# Mutational analysis of a nanobody against a retropepsin-like aspartic protease

The site considered here mixes aliphatic side chains with exposed backbone, an aspartate, a histidine and a glutamine. A binder must cover the nonpolar surface while supplying partners for the polar groups it displaces from water. The target is a retropepsin-like aspartic protease family protein from Sphingomonadaceae, and the binder is a 120-residue nanobody (VHH). All structures and outcomes are computed predictions, and none has been tested experimentally.

Target sequence: MIVDALPPPALQAPAPTQAESPAAPQTTGFRPIALRPSAAGHFHASGTLNGQPVEIIIDTGASATVVDRTWADAQKLPLVPLSQTAGGVGGAALTAARVDNAQLSVGGVALPGAAVVAIDLGSVIGQLRAAGVTPPQVVIGTNVLKRWRAVIDYATNTLWLAPTPA

Starting nanobody: QVQLQESGGGLVQPGGSLRLSCAASGSLGSFLGMGWYRQTPGNQRELVATINVRGSIKYADSLKGRFTISRENAENTVYLQMNSLKPEDTAIYYCKYQGISNVLDIRDYWGQGTQVTVSS

Predicted structure:
Amino acid sequence: MIVDALPPPALQAPAPTQAESPAAPQTTGFRPIALRPSAAGHFHASGTLNGQPVEIIIDTGASATVVDRTWADAQKLPLVPLSQTAGGVGGAALTAARVDNAQLSVGGVALPGAAVVAIDLGSVIGQLRAAGVTPPQVVIGTNVLKRWRAVIDYATNTLWLAPTPA
Amino acid sequence: QVQLQESGGGLVQPGGSLRLSCAASGSLGSFLGMGWYRQTPGNQRELVATINVRGSIKYADSLKGRFTISRENAENTVYLQMNSLKPEDTAIYYCKYQGISNVLDIRDYWGQGTQVTVSS
């Protein structure tokens, strides 16, 4: 009984190594988007905003999805100042606006109703350019990623988005 | 916490050489660039040399190829080889590390500085 049926003392066995074959992501029906890693460790994608091509950075550390204000103005995007809703009149309110009825897509996946805020990204763009990193017009944050139940697969550099928002 | 440790400064005669080093450690964020700046009393810090995450190098125009920046791959360490030193190169030399944690959070970190003195 004790002989060969007894394993060595049951150490805290690591999770089965077959767990390195991770459970398939819950991405049935999700649309894949190829991501391009940058030297700075971020993921880039191509997309459009109101029909205009944009370079997109996917940023899980950003709560909002933003577009560069100077670029948005140059494209004549329909901007609505944010200060009207708070009654405040800060300098930030003069430079912040939302894109009215934004038409955002990433990798050919449309994101209807995505909230996009225009802010001045000039300093970020300048610093990324100086570092040799392609600067974005758009940074996609968690407001979009959560709403489309995004899954980022680092093994395949793939962003998976649900076909409809939550 | 972020720490930048400069070394290699000192006193040197005109025409001499020094090699500065800077090692960065701590919660730096992803590497975006490193470089050297210098400052004399009463003046702003001025660029000496930078190297970015793509390996591209920029020098202050006035250095005429006398200074060379290099970076150890896989290390957050940069070097500045300074040749043909002149009295006007006398300054405190500061290392800078530029890191990024997310796209909207780019930060500059500075070392304490190392004195370079070129005596006439």

Residues are numbered sequentially along each chain, not by an antibody scheme. Each step mutates the nanobody's parent sequence, meaning the best design up to that point.

## 1. S30A, V103A and L104K

Binder Val103 (CDR3) packs against target His42, Ile57, Asp59 and Val139, and its backbone hydrogen-bonds to Asp59. Binder Ser30 (CDR1) only grazes target Ala40, as Leu104 (CDR3) does Asp59, Leu121 and Val124. With all three mutated, the binder is predicted to bind more weakly than the parent sequence and has no reliable pose. Lost packing or the added charge could be responsible, but the mutations cannot be separated.

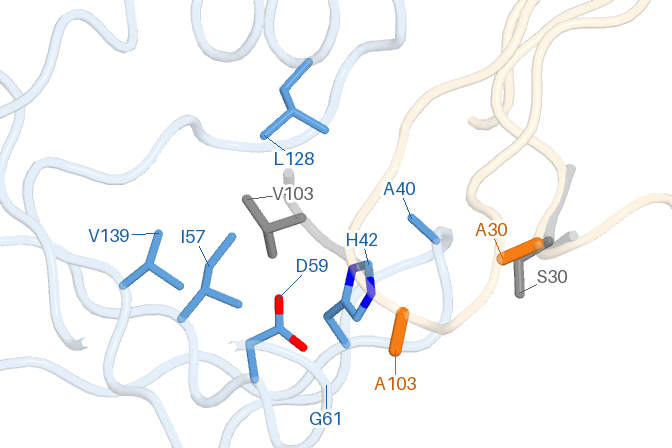
V103A and S30A overlaid on the parent pose near target Ala40, Ile57 and Asp59, with old side chains gray, new ones orange and target residues blue. These views use one predicted model apiece and draw its polar contacts as dashes; the discussion ignores those that don't recur across predictions.

## 2. V103W

Binder Val103, lying against target Ile57, Asp59 and Val139, becomes tryptophan. The variant is expected to bind less strongly, and it cannot be placed with confidence. The indole is probably too large for the space that valine occupies.

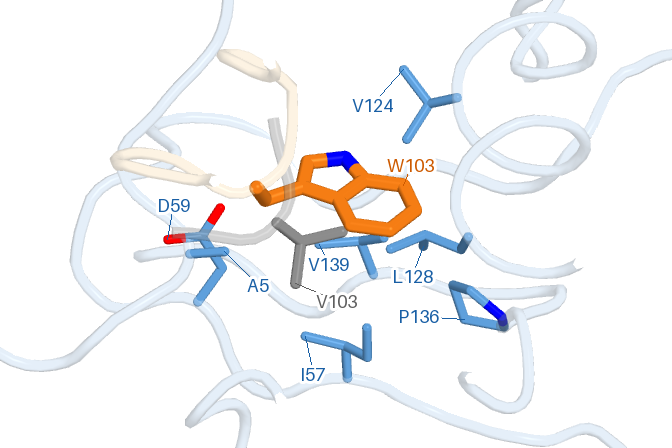
V103W with target Ile57, Asp59, Leu128 and Val139.

## 3. D108N

Binder Asp108 (CDR3) makes marginal contact with Gln127 on a target helix. For the D108N variant, the modelled interface binds better, and the mutation is carried forward. Asn108 hydrogen-bonds to Gln127. A neutral amide can both donate and accept, which may make this pairing easier.

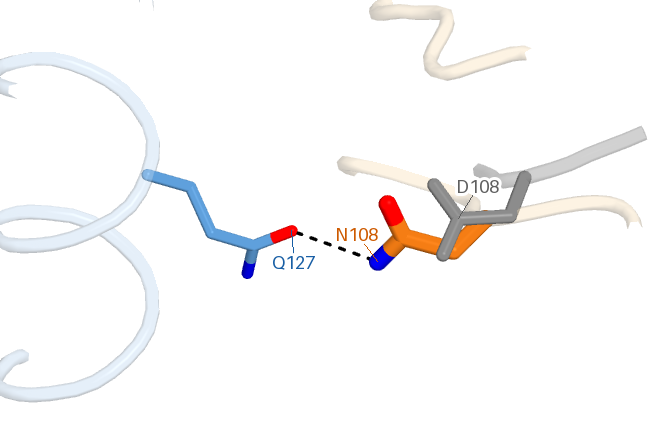
D108N beside target Gln127.

## 4. S30R

Binder Ser30 just brushes Ala40 in a target loop. S30R strengthens the predicted interaction and joins the parent sequence. Arg30 hydrogen-bonds to the Ala40 backbone and packs against target Gly41, while binder Leu32 gains contact with Ala40. Arginine's length plausibly brings a donor to backbone that serine cannot reach.

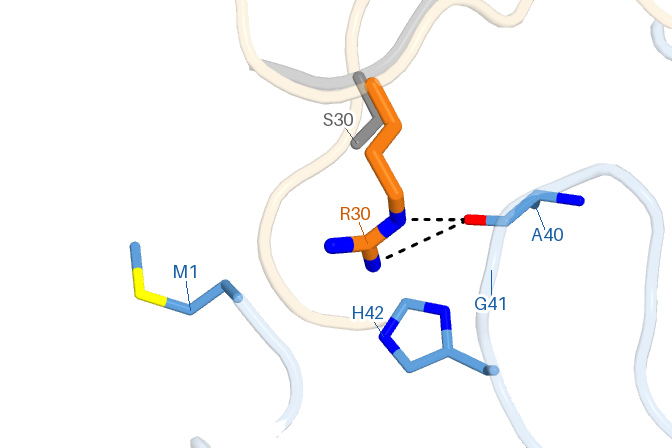
S30R with target Ala40, Gly41 and His42.

## 5. S56T, I100E and D105N

Binder Ile100 (CDR3) rests on target His42, whereas Ser56 (CDR2) and Asp105 (CDR3) have no persistent target contact. Under these mutations, predicted binding is about the same, so the parent sequence stays.

Glu100 keeps the His42 packing and adds a hydrogen bond to it, while Thr56 and Asn105 remain out of contact. Binder Asn102 gains a hydrogen bond to the target Gly61 backbone, but binder Ser101 loses its backbone bond to His42, and CDR1 contacts rearrange. The gains and losses may cancel.

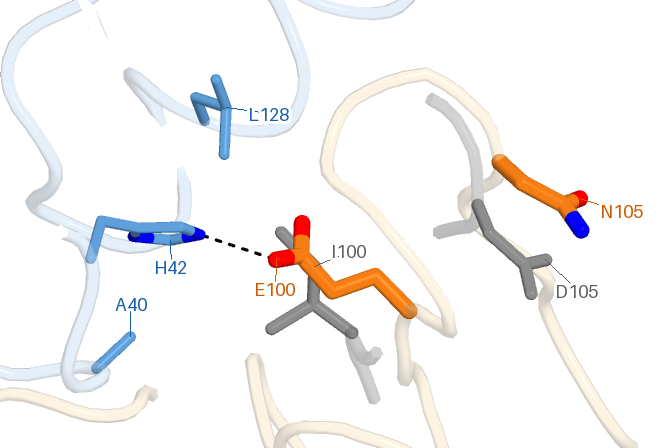
I100E and D105N with target Ala40, His42 and Leu128.

## 6. I106S

Binder Ile106 (CDR3) packs against the target helix at Val124, Gln127 and Leu128. With serine here, the binder is predicted to bind far more weakly. Ser106 hydrogen-bonds to Gln127, but the packing disappears, as does the bond from binder Asn108 to Gln127. A hydroxyl appears to be a poor exchange for nonpolar coverage of this helix.

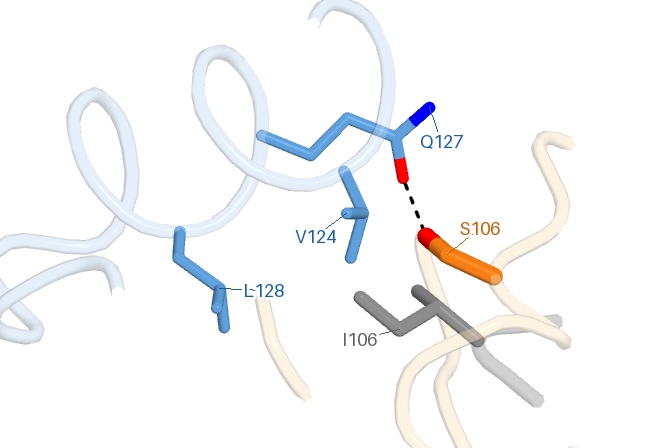
I106S with target Val124, Gln127 and Leu128.

## 7. N108D

Binder Asn108, hydrogen-bonded to target Gln127, reverts to aspartate, now with Arg30 present. The variant is expected to bind much less strongly. Asp108 scarcely reaches Gln127, and binder Ser101 loses its backbone bond to target His42. Together with step 3, this suggests that the bond to Gln127 matters and that the amide forms it more readily in this setting.

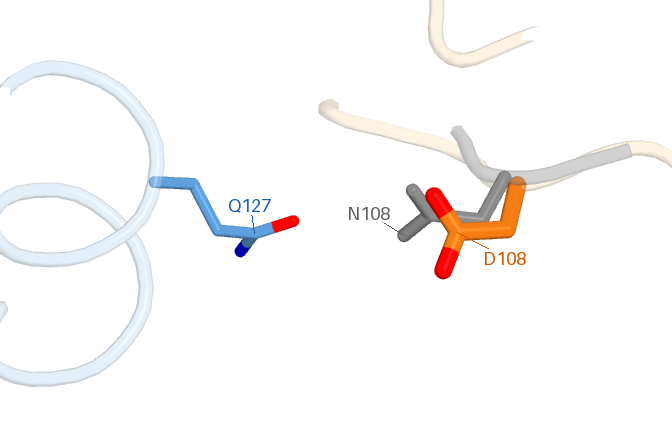
N108D beside target Gln127.

## 8. Q98I, N102L and V103N

In CDR3, binder Gln98 hydrogen-bonds to target Gln127, Asn102 lies against Gly61, and Val103 sits on His42, Ile57, Asp59 and Val139. For the triple variant, predicted binding is far worse, and no dependable pose emerges. Each mutation swaps polar and nonpolar character, so any could be mismatched to its surroundings.

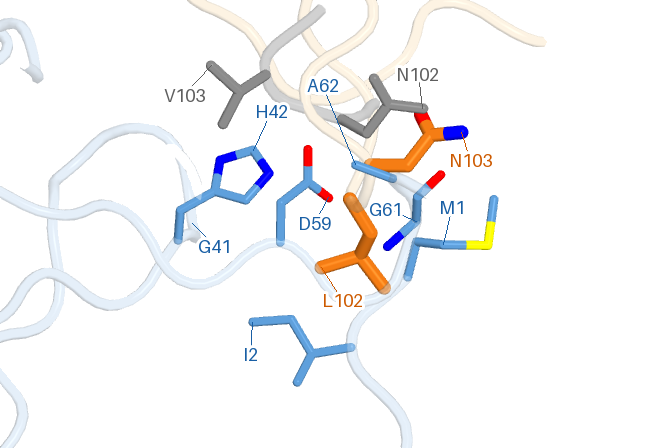
V103N and N102L overlaid on the parent pose near target His42, Asp59 and Gly61.

## 9. S56T, Q98T and I100E

Binder Ser56 has no lasting target contact, Gln98 hydrogen-bonds to target Gln127, and Ile100 packs against His42. Together these mutations strengthen the computed interaction, and all three enter the parent sequence.

Glu100 both packs against and hydrogen-bonds to His42, Thr98 only skims Gln127, and Thr56 stays out of contact. Binder Arg30 shifts its packing from target Gly41 to His42, and binder Val53 and Arg54 gain contact with target Ala40 and Ala39, respectively. Relative to step 5, this variant has Q98T and lacks D105N. Either difference may matter, so the new His42 bond cannot take sole credit.

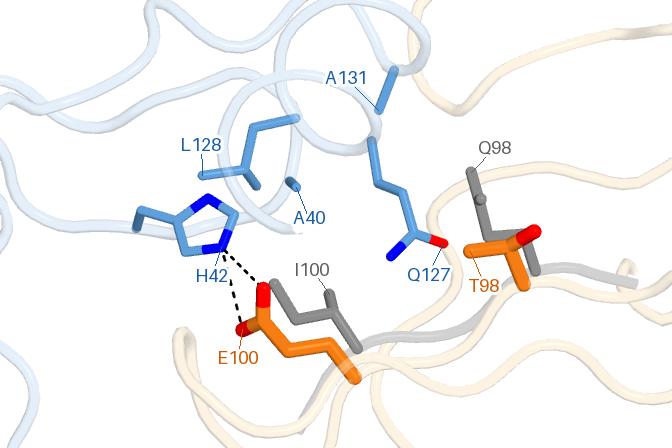
I100E and Q98T with target His42, Gln127 and Leu128.

## 10. V103R

Binder Val103 now packs against target Ile57, Asp59 and Val139, retaining its backbone bond to Asp59. Under V103R, the interface is predicted to become much weaker. Arg103 gives up these contacts for packing against target Gly61, and binder Arg30 loses its hold on His42. Although a salt bridge to Asp59 might seem possible, none appears. As with tryptophan, the side chain is probably too large.

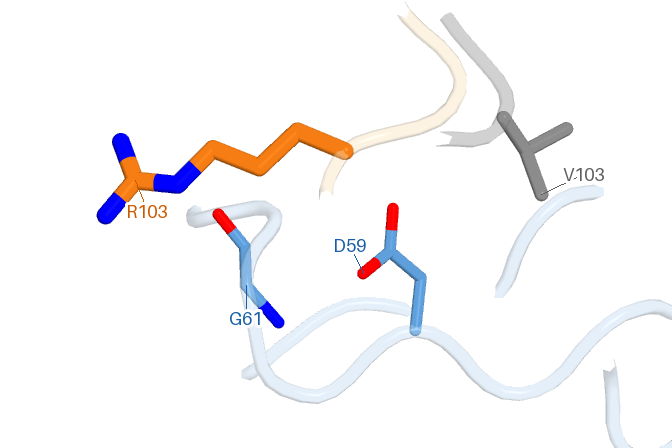
V103R with target Asp59 and Gly61, the parent binder overlaid on the variant's pose.

## 11. E100H

Binder Glu100, which packs against and hydrogen-bonds to target His42, becomes histidine. This binder is predicted to bind more weakly. His100 keeps both interactions, but binder Arg30 loses its hydrogen bonds to target Ala40 and His42, bonding to the Gly41 backbone instead. The carboxylate may help to position Arg30, although Arg30 also reaches Ala40 with isoleucine at 100.

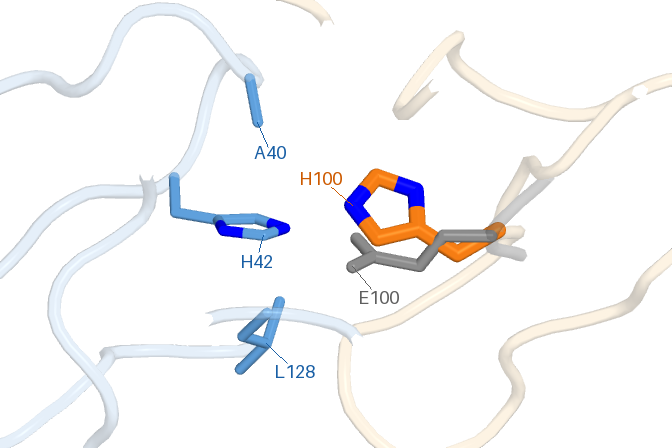
E100H with target Ala40, His42 and Leu128.

## 12. F31W, L32F and I106A

In CDR1, binder Phe31 lightly touches target Ala40 and Leu32 packs against Ala131, while Ile106 covers target Val124, Gln127 and Leu128. The variant is expected to bind far less strongly and has no trustworthy pose. Shortening Ile106 is a plausible cause given step 6, but the larger CDR1 side chains could also crowd the interface.

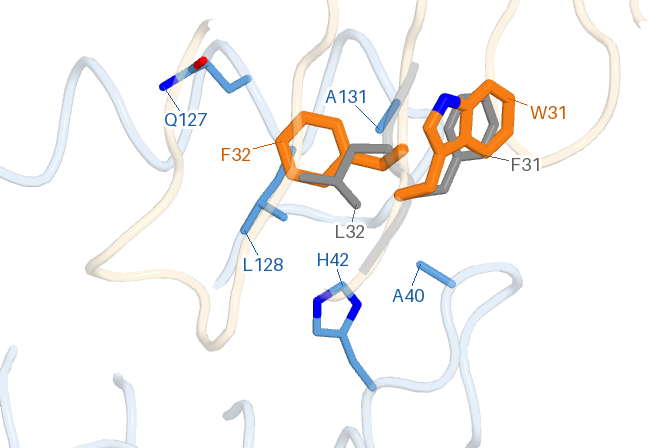
L32F and F31W overlaid on the parent pose near target Ala40, Leu128 and Ala131.

## 13. V53Y

Binder Val53 (CDR2) contacts target Ala40 and Ala131. For the V53Y variant, the modelled interface binds much worse. Tyr53 adds packing against target Ala39 and Val133 and a hydrogen bond to the Gly132 backbone, but the pose shifts. Binder Asn52 loses its bond to the target Ala130 backbone, and binder Arg54 leaves Ala39 and Gly132. The ring seems to gain its contacts by displacing its neighbors.

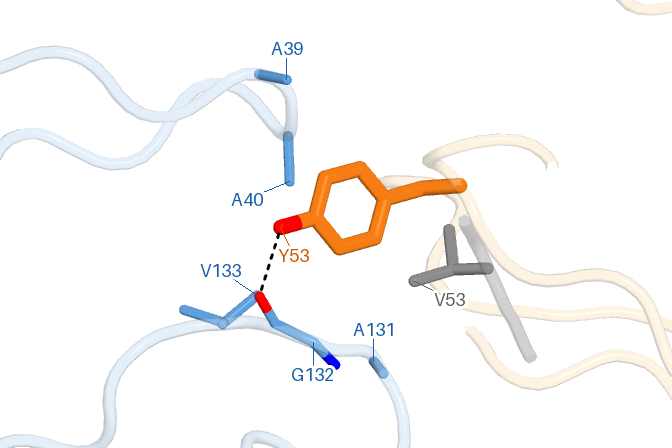
V53Y with target Ala39, Ala40, Ala131, Gly132 and Val133.

## 14. N102F

Binder Asn102 lies against target Gly61 and hydrogen-bonds to its backbone. N102F greatly weakens the predicted interaction and leaves the pose unresolved. A phenyl ring cannot replace the amide's hydrogen bonding and may be too bulky for this loop.

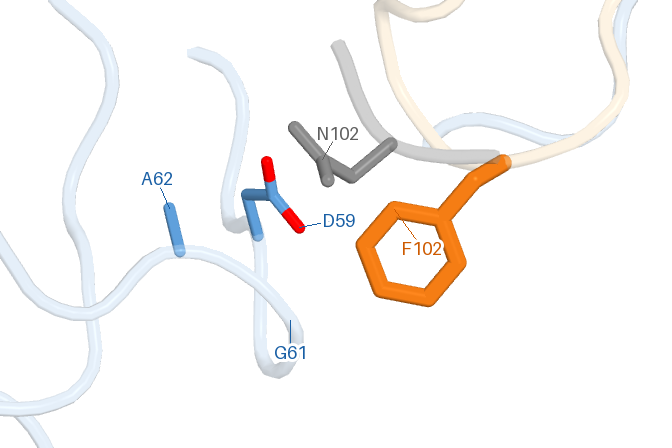
N102F with target Asp59, Gly61 and Ala62.

## 15. N108D

Binder Asn108, still hydrogen-bonded to target Gln127, is changed to aspartate in a parent sequence that now includes Thr56, Thr98 and Glu100. Predicted binding becomes neither appreciably stronger nor weaker, and Asn108 is retained. Unlike in step 7, Asp108 hydrogen-bonds to Gln127. Perhaps the removal of binder Gln98 frees Gln127 for the carboxylate. The bond seems to matter more than which residue supplies it.

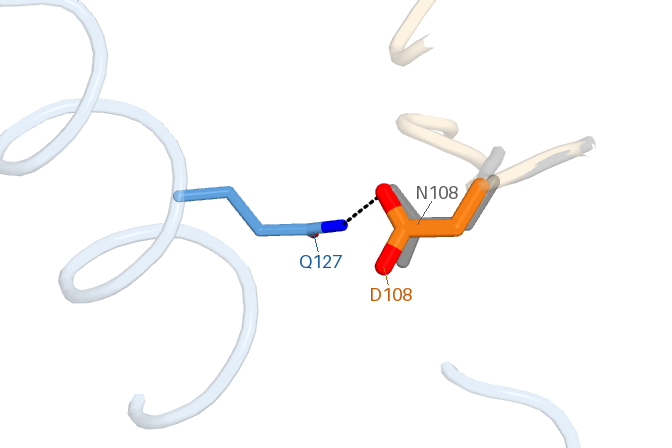
N108D and target Gln127.

## 16. V53I

Binder Val53, against target Ala40 and Ala131, gains one carbon. The resulting binder is predicted to bind more weakly. Ile53 touches the same alanines, while binder Arg30 no longer packs against target His42. These contacts explain little, but together with V53Y the result suggests limited room.

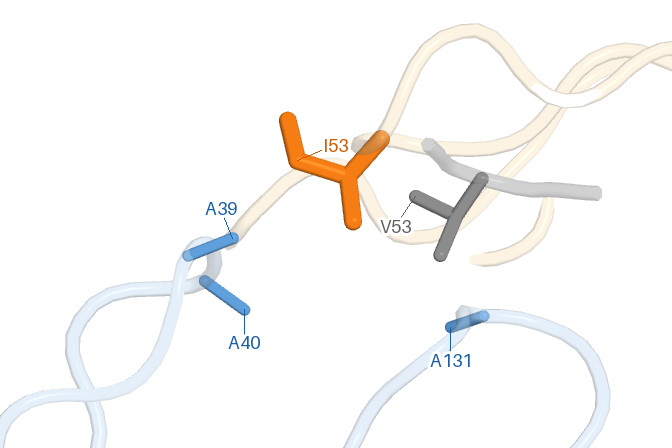
V53I with target Ala39, Ala40 and Ala131.

## 17. L32V, N52R and N108S

Binder Leu32 and Asn52 (CDR2) both pack against target Ala131. Asn52 also hydrogen-bonds to the backbone of Ala130 and Ala131, and Asn108 bonds to Gln127. The variant is expected to bind far less strongly, and its placement is uncertain. All three mutations alter contacts with the same target helix, so their effects cannot be told apart.

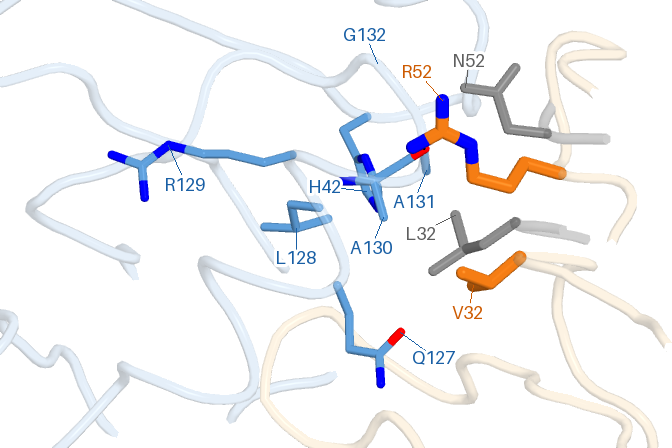
N52R and L32V with target Gln127, Leu128, Ala130 and Ala131.

## The resulting design and the preferences of the site

The best design is that of step 9, carrying S30R, S56T, Q98T, I100E and D108N. It is predicted to bind far better than the starting nanobody, with a confidently modelled interface.

Final sequence: QVQLQESGGGLVQPGGSLRLSCAASGSLGRFLGMGWYRQTPGNQRELVATINVRGTIKYADSLKGRFTISRENAENTVYLQMNSLKPEDTAIYYCKYTGESNVLDIRNYWGQGTQVTVSS

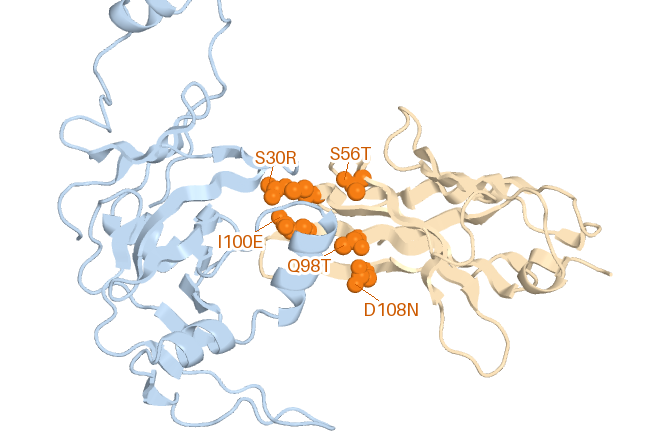
The final complex, with the target pale blue, the binder pale orange and side chains that differ from the start as orange spheres.

The predictions favor aliphatic side chains of matched size on the nonpolar surfaces: binder Val103 against target Ile57 and Val139, Ile106 on Val124 and Leu128, and Val53 against Ala40 and Ala131. Binder Leu32 on target Ala131 and Leu104 on Ala62, Val66 and Val139 add packing, although neither is mutated alone.

Around these, the predictions favor polar groups that reach specific partners. Binder Arg30 engages the target Ala40 backbone and, with Glu100, His42. Binder Asn102 bonds to the target Gly61 backbone, and Asn52, also never mutated alone, to that of Ala130 and Ala131. Position 108 does best when it bonds to target Gln127, which asparagine does more consistently than aspartate.

The predictions disfavor larger side chains at binder positions 53 and 103, an aromatic ring at 102, histidine in place of Glu100, and a small polar residue at 106. A new contact is not expected to help when it costs established packing or displaces neighboring hydrogen bonds.